Q: What is the target, and where does the binder sit on it?

A: It is a DUF2188 domain-containing protein from Microvirga, possibly a single domain of it. The binder, an antibody Fv, covers a helix, the neighbouring strand and nearby loops. All structures and binding outcomes here are computed predictions rather than measurements.

Q: The target sequence is: MSEQDLYVIRASGEGWAVHLGEETLGRFGERPQAIEAAVVVAEASARQGKAAGVVLEEGDDQVPIWDAGRDAYSDLS

The starting binder is: VH: QVQLVQSGAEVKKPGASVKVSCKAFGYTFTSHYMHWVRQAPGQGLEWVGWIYPGSGYTNYAQKFQGRVTMTRDTSISTAYMELSRLRSDDTAVYYCARLAYGRYVPLIWGQGTMVTVSS VL: DIQMTQSPSSVSASVGDRVTIACRASESQFLLLNWYQQRPGKAPQLLIYAASALASGVPSRFSGSGSGTDFTLTINSLQPEDFATYYCQQGYSTEYTFGGGTKLEIK

Here is the predicted structure of the unmutated complex.
């Protein structure tokens, strides 16, 4: 089975963090910056043959932002 | 086709200001960060800062705080960088660029604008 | 403030050689590291993104590796068109930084 890389964007202190599993990949001051960074690395995972996606996590909600299965990137903010 | 087109070369005296423009084509201008990067002759690349055109928010490298102002006009999809109190070591090619890569939104640099500061 | 230390600053090599260029970040937890090629008089062009992924149209002789603070760009079987300057670039938090560059000269 292909591995799945699910990149999670969470509010973190005064900014935003991107996680893969328990690993924090980076911190950003602005949400659109975190989204952009997460989509870049998720697309890289997809080009390596992994299932990949990006979700925005606020509180208990997860909002899908990007999914390699759709093959489309839309402008998100 | 995605493209960034910059204004032409400038020659300035020390103490003056310069304003370089960057017109974006082929993507949603307001939804992507615009970066400015400069390169002095024979030297490396130096990040100046970014603007997010949708909000107008900016972030500048510490070296340029107080001397650089980045703005945009969303009606013509154009970003601007103004550098004040010019000195000779500001002589460089100034690039606008998108520095994120994606399948439908490519990473792209403008053609560069040479700014020469001389007495 | 994050510094990117790139080495060597220049290298002279022959067609067919293997060349390795190193980039070290002073601090970084993020893997969003790009490598650019810049030919004289031209804007930089993306080679590698996300540390190890090839940009579209880049020959497979280019490869990137590394994580944490230590990254490398490798060119296998150097070609005449690879004569250029190479830069690493990292974004972390709200600031972006470039390495000092490596000028690759063909003997």
């Amino acid at each position: 089975m292909s591995e799945q890389d699910l990149y999670v964007i969470r509010a973190s202190g005064e900014g935003w963090a991107v996680h893969l599993g328990e690993e924090t990949l980076g911190r950003f001051g602005e949400r659109p910056q975190a989204i952009e960074a997460a989509v870049v690395v998720a697309e890289a995972s997809a080009r390596q043959g992994k299932a990949a996606g990006v979700v925005l996590e606020e509180g208990d909600d997860q909002v899908p932002i990007w999914d390699a299965g759709r093959d489309a990137y839309s402008d998100l903010s | 086709q995605v493209q960034l087109v910059q204004s032409g070369a400038e020659v300035k005296k020390p103490g003056a200001s310069v304003k370089v423009s960057c017109k974006a084509f082929g993507y949603t201008f307001t939804s992507h960060y615009m970066h400015w990067v400069r390169q002095a002759p024979g030297q490396g690349l130096e990040w100046v800062g970014w603007i997010y055109p949708g909000s107008g928010y900016t972030n500048y490298a510490q070296k340029f705080q107080g001397r650089v102002t980045m703005t945009r006009d969303t009606s013509i999809s154009t970003a601007y960088m103004e550098l004040s109190r010019l000195r000779s070591d500001d002589t460089a090619v100034y690039y606008c660029a998108r520095l994120a890569y994606g399948r439908y939104v490519p990473l792209i640099w403008g053609q560069g604008t040479m700014v020469t500061v001389s007495s | 403030d994050i510094q990117m230390t790139q080495s060597p600053s220049s290298v002279s090599a022959s067609v067919g050689d293997r060349v390795t260029i190193a980039c070290r970040a002073s601090e970084s937890q993020f893997l969003l590291l790009n490598w650019y090629q810049q030919r004289p008089g031209k804007a930089p062009q993306l080679l590698i993104y996300a540390a190890s992924a090839l940009a579209s149209g880049v020959p497979s002789r280019f490869s990137g590796s590394g994580s944490g603070t230590d990254f490398t760009l490798t060119i296998n079987s150097l070609q005449p068109e690879d004569f250029a300057t190479y830069y690493c670039q990292q974004g972390y938090s709200t600031e972006y930084t470039f390495g000092g560059g490596t000028k690759l000269e063909i003997k």

How are their residues told apart?

A: Binder residues carry HC or LC for the heavy or light chain, and the rest are the target's. Numbering runs sequentially along each chain, not by an antibody scheme.

Q: In the computational model, does HC S31Y tighten or loosen the complex?

A: Neither; the modelled complex is about as tight. In CDR-H1, serine rests against target D75, whereas tyrosine only grazes Y73. The larger ring apparently finds little to hold, and the starting design remains the running best.

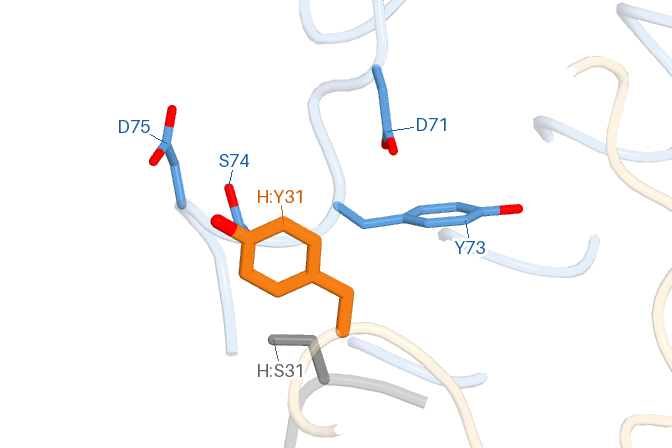
HC S31Y, with the old side chain in gray, the new one in orange, and target D71, Y73, S74 and D75 in blue. Throughout, dashed lines are the polar contacts of just the one model drawn; the text counts only contacts that most of the models share.

Q: Does LC Y49W reduce the binder's affinity?

A: Yes, predicted affinity decreases. This framework tyrosine lies against target A44 and hydrogen-bonds to R47. Tryptophan has no reliable placement, so the cause is uncertain, but it is bulkier and lacks the hydroxyl. Tyrosine stays.

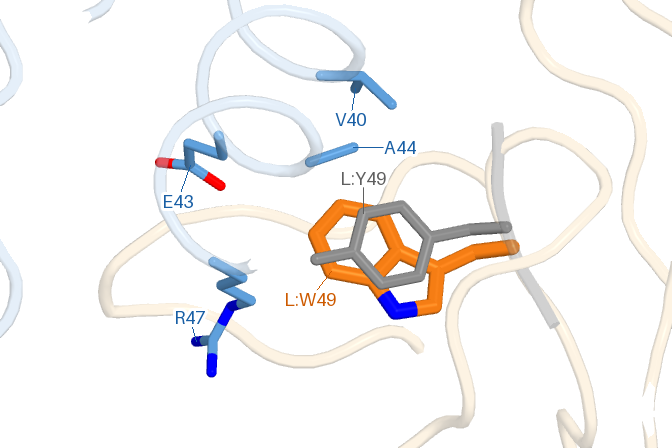
LC Y49W, with target V40, E43, A44 and R47.

Q: Tighter or looser binding after LC S56D?

A: Tighter, by prediction. The CDR-L2 serine only brushes target R47, while aspartate forms a salt bridge with it. Pairing opposite charges probably explains the gain, and this variant becomes the running best.

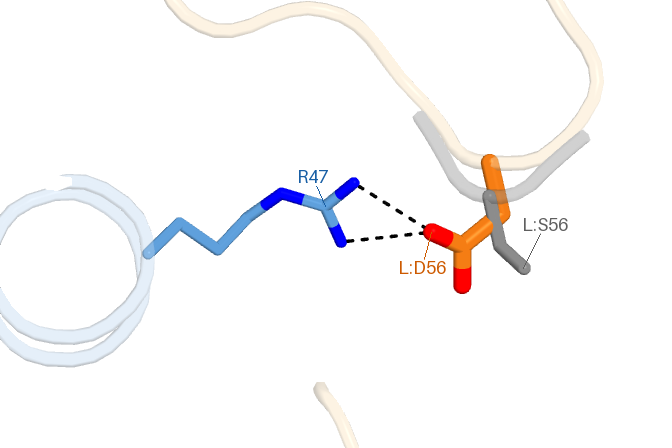
LC S56D, with target R47.

Q: Would LC Y49Q bind any differently from the running best?

A: Yes, it is expected to bind far more weakly, and is dropped. Tyrosine packs against target A44 and R47 and hydrogen-bonds to the latter, while glutamine's position is uncertain. Since tryptophan also falls short, neither polarity nor an aromatic ring alone seems sufficient.

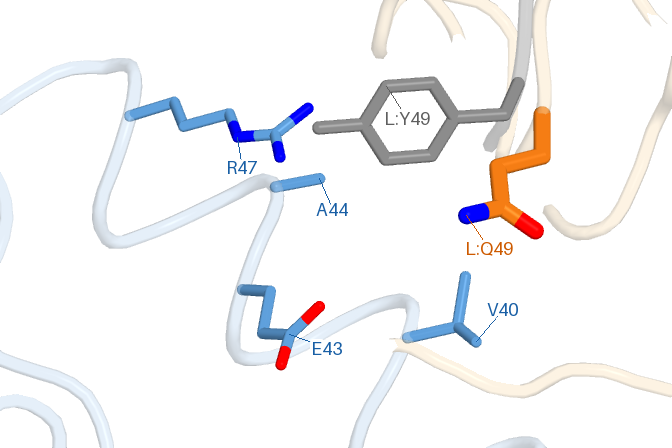
LC Y49Q, with target V40, E43, A44 and R47.

Q: Does LC Y92G tighten or loosen the modelled complex?

A: It tightens the modelled complex and is carried forward. The CDR-L3 tyrosine lies against target G26 and F28, whereas glycine makes a backbone-to-backbone hydrogen bond with R27. LC T94 also gains hydrogen bonds to G29 and Q33, and HC W50 gains packing against Q33. Removing the ring may let the loop settle closer to the target's strand.

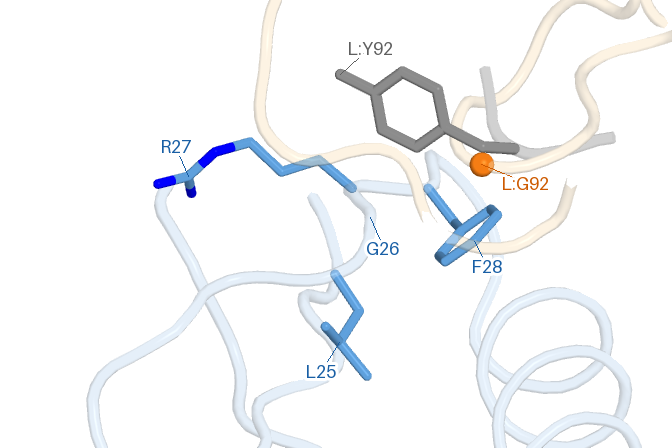
LC Y92G, with target L25, G26, R27 and F28.

Q: Does HC Y33N reduce affinity?

A: Yes, predicted affinity falls sharply. This CDR-H1 tyrosine covers target P32 and Q33 at the start of the helix and hydrogen-bonds to the Q33 backbone. Asparagine cannot be placed with confidence and is probably too short to do the same. Tyrosine is retained.

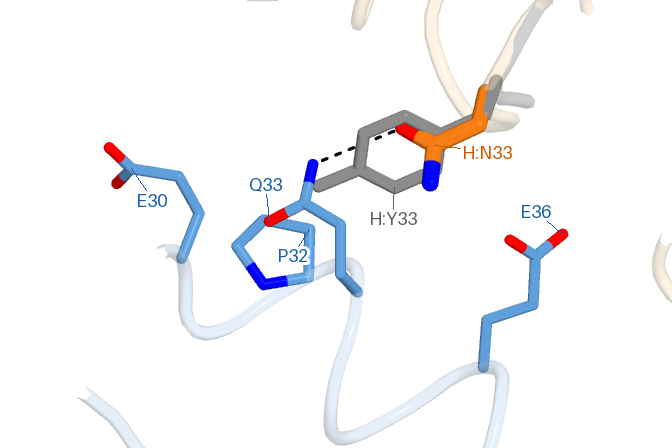
HC Y33N, with target E30, P32, Q33 and E36.

Q: Tighter or looser after LC T94K?

A: Looser in the model, so threonine stays in CDR-L3. Its backbone hydrogen-bonds to target Q33 and the R27 backbone, and its hydroxyl to the G29 backbone. Lysine keeps no consistent contact, and HC W50 loses its packing against Q33. A long, charged side chain seems ill suited to such close quarters.

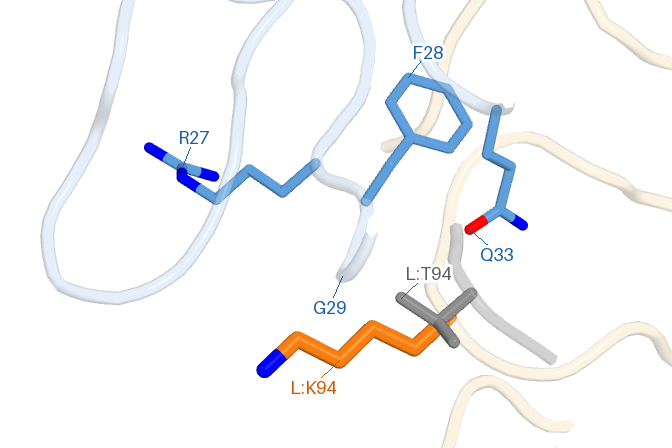
LC T94K, with target R27, F28, G29 and Q33.

Q: Would LC L32Y change how strongly the binder holds the target?

A: Yes, computed binding is far weaker, and leucine is kept. From CDR-L1, leucine meets target A37, V40 and V41, a hydrophobic patch on the helix. Tyrosine loses V41, LC Y49 loses V40, and the hydrogen bonds from LC G92 to R27 and LC T94 to G29 disappear. A new salt bridge from HC R103 to E43 and packing of HC Y104 against D71 do not compensate. The larger ring may push the interface out of register.

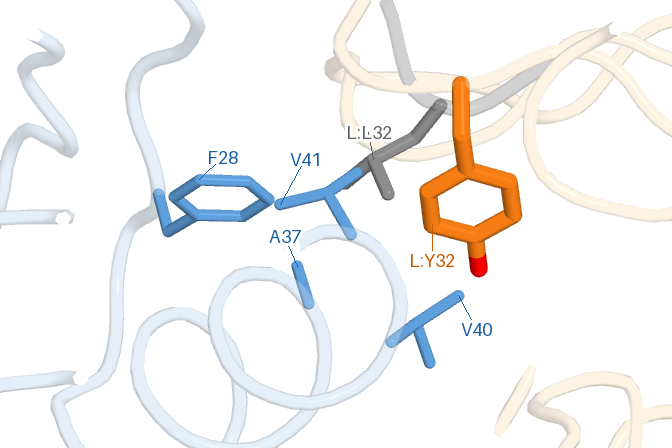
LC L32Y, with target F28, A37, V40 and V41.

Q: In the model, does HC Y57S tighten or loosen the complex?

A: It tightens the predicted complex, giving a new running best. In CDR-H2, tyrosine leans on target E30, while serine hydrogen-bonds to it. A carboxylate plausibly prefers a well-placed hydroxyl to an aromatic surface.

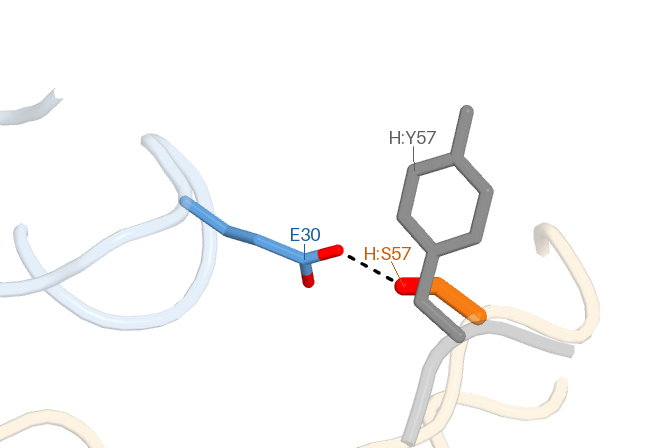
HC Y57S, with target E30.

Q: Does LC D56E reduce affinity?

A: No, predicted affinity seems steady. Both acids form the salt bridge with target R47, suggesting that charge matters more here than length. LC T94 loses its backbone bond to R27 at no evident net cost. Aspartate remains.

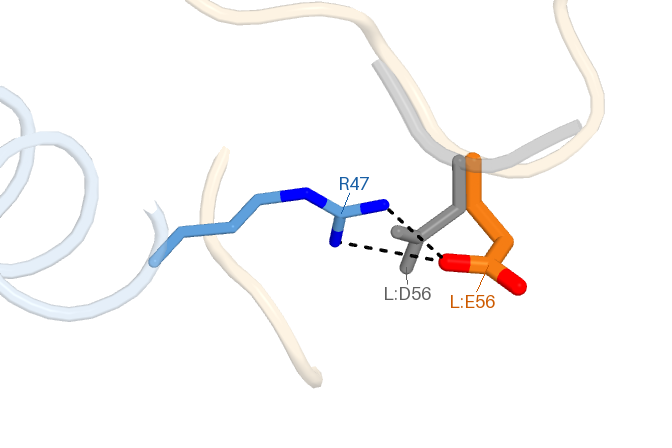
LC D56E, with target R47.

Q: Tighter or looser after HC R98Q?

A: Looser, as computed, so arginine stays. Neither residue at this CDR-H3 position touches the target consistently. Elsewhere, LC Y49 gains a hydrogen bond to E43, but LC G92 and LC T94 lose their backbone bonds to R27, and HC W50 loses Q33. The effect seems indirect, perhaps because arginine supports the loop's shape.

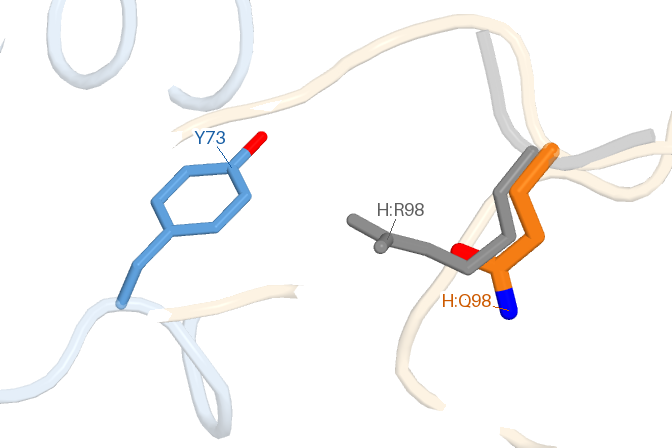
HC R98Q, with target Y73.

Q: Would HC Y101V bind any differently from the running best?

A: Yes, it is predicted to bind more weakly, and is set aside. The CDR-H3 tyrosine skims target V40, E43 and R47, while valine skims only V40. LC T94 loses its backbone bond to R27, but that also happens with LC D56E, so the contacts do not fully explain the decline.

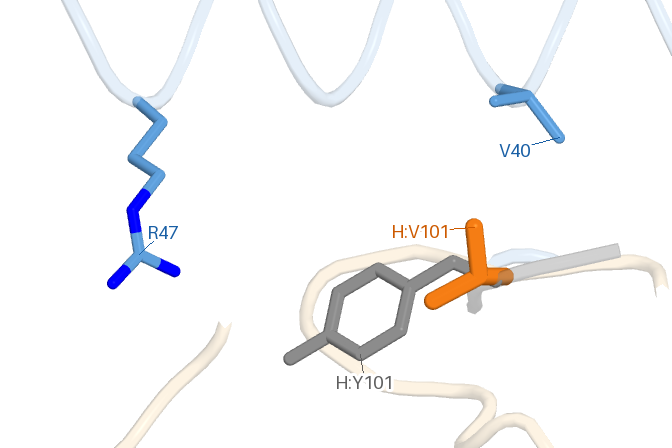
HC Y101V, with target V40 and R47.

Q: Does LC Q29E tighten or loosen the complex?

A: Neither; modelled binding is essentially unchanged, and glutamine stays. In CDR-L1, it lightly touches target L25 and G26, whereas glutamate forms a salt bridge with R27. The cost of drawing both charges away from water may cancel their attraction.

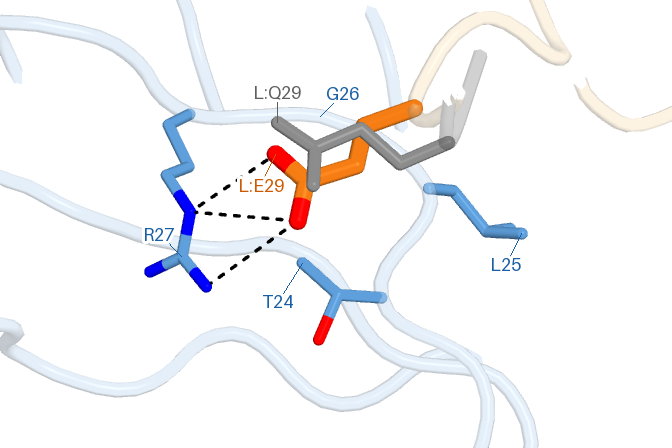
LC Q29E, with target T24, L25, G26 and R27.

Q: Does HC Y104Q reduce affinity?

A: No, computed affinity is about the same. The CDR-H3 tyrosine rests on target A72, and glutamine makes no lasting contact, so this packing probably contributes little. The running best is unchanged.

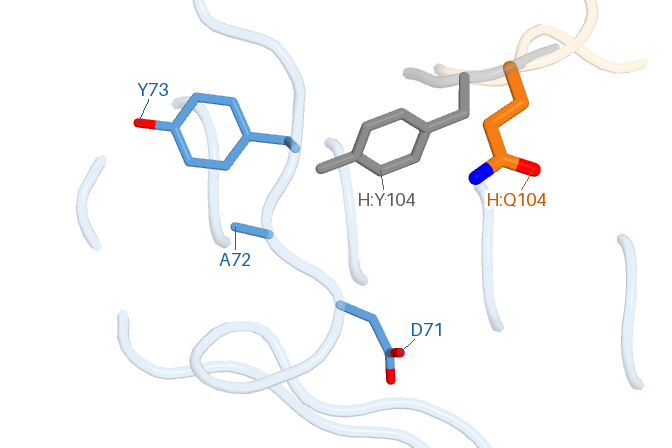
HC Y104Q, with target D71, A72 and Y73.

Q: Tighter or looser after HC Y33W?

A: Much looser, by prediction, so tyrosine stays. Tryptophan still covers target P32 and Q33 and reaches E36, but lacks tyrosine's hydrogen bonds to E30 and the Q33 backbone. HC W50 parts from E30 and Q33, and HC Y52 from P32, although LC Y49 gains a hydrogen bond to E43. Together with HC Y33N, this suggests that both tyrosine's size and its hydroxyl matter.

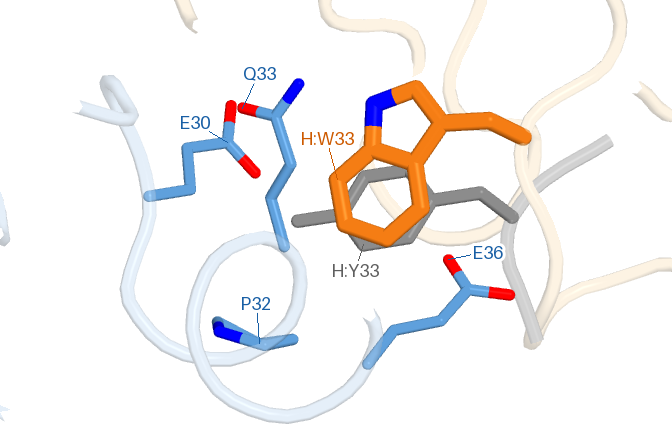
HC Y33W, with target E30, P32, Q33 and E36.

Q: Which design is best overall?

A: The one combining LC S56D/Y92G with HC Y57S. It is predicted to bind far better than the start, with moderate confidence in its modelled interface.

Its sequence is: VH: QVQLVQSGAEVKKPGASVKVSCKAFGYTFTSHYMHWVRQAPGQGLEWVGWIYPGSGSTNYAQKFQGRVTMTRDTSISTAYMELSRLRSDDTAVYYCARLAYGRYVPLIWGQGTMVTVSS VL: DIQMTQSPSSVSASVGDRVTIACRASESQFLLLNWYQQRPGKAPQLLIYAASALADGVPSRFSGSGSGTDFTLTINSLQPEDFATYYCQQGGSTEYTFGGGTKLEIK

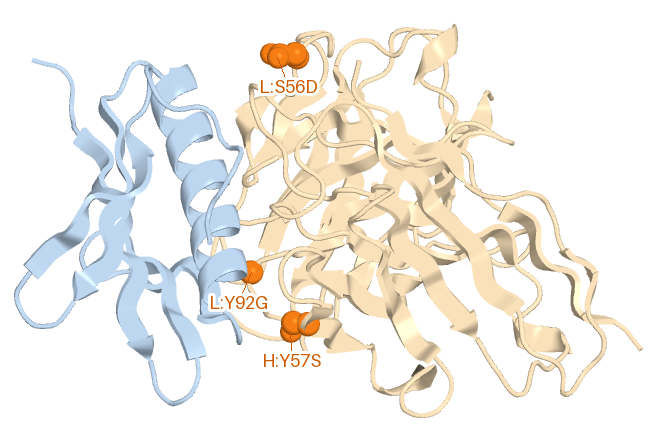
The whole final complex, with the target pale blue, the binder pale orange, and LC S56D/Y92G and HC Y57S as orange spheres.

Q: What does this target want from a binder?

A: Along the helix, the predictions favor tyrosine at HC 33 against target P32 and Q33, leucine at LC 32 on the hydrophobic patch, and tyrosine at LC 49 against A44 and R47. Beside the strand, they favor LC G92 and LC T94, small residues that hydrogen-bond to the target's backbone. They also prefer either acid at LC 56 for R47, and serine at HC 57 for E30.

They disfavor bulkier rings at HC 33, LC 32 and LC 49, amides at HC 33 and LC 49, and lysine at LC 94. They also favor keeping HC R98 and HC Y101, even though these make little direct contact with the target.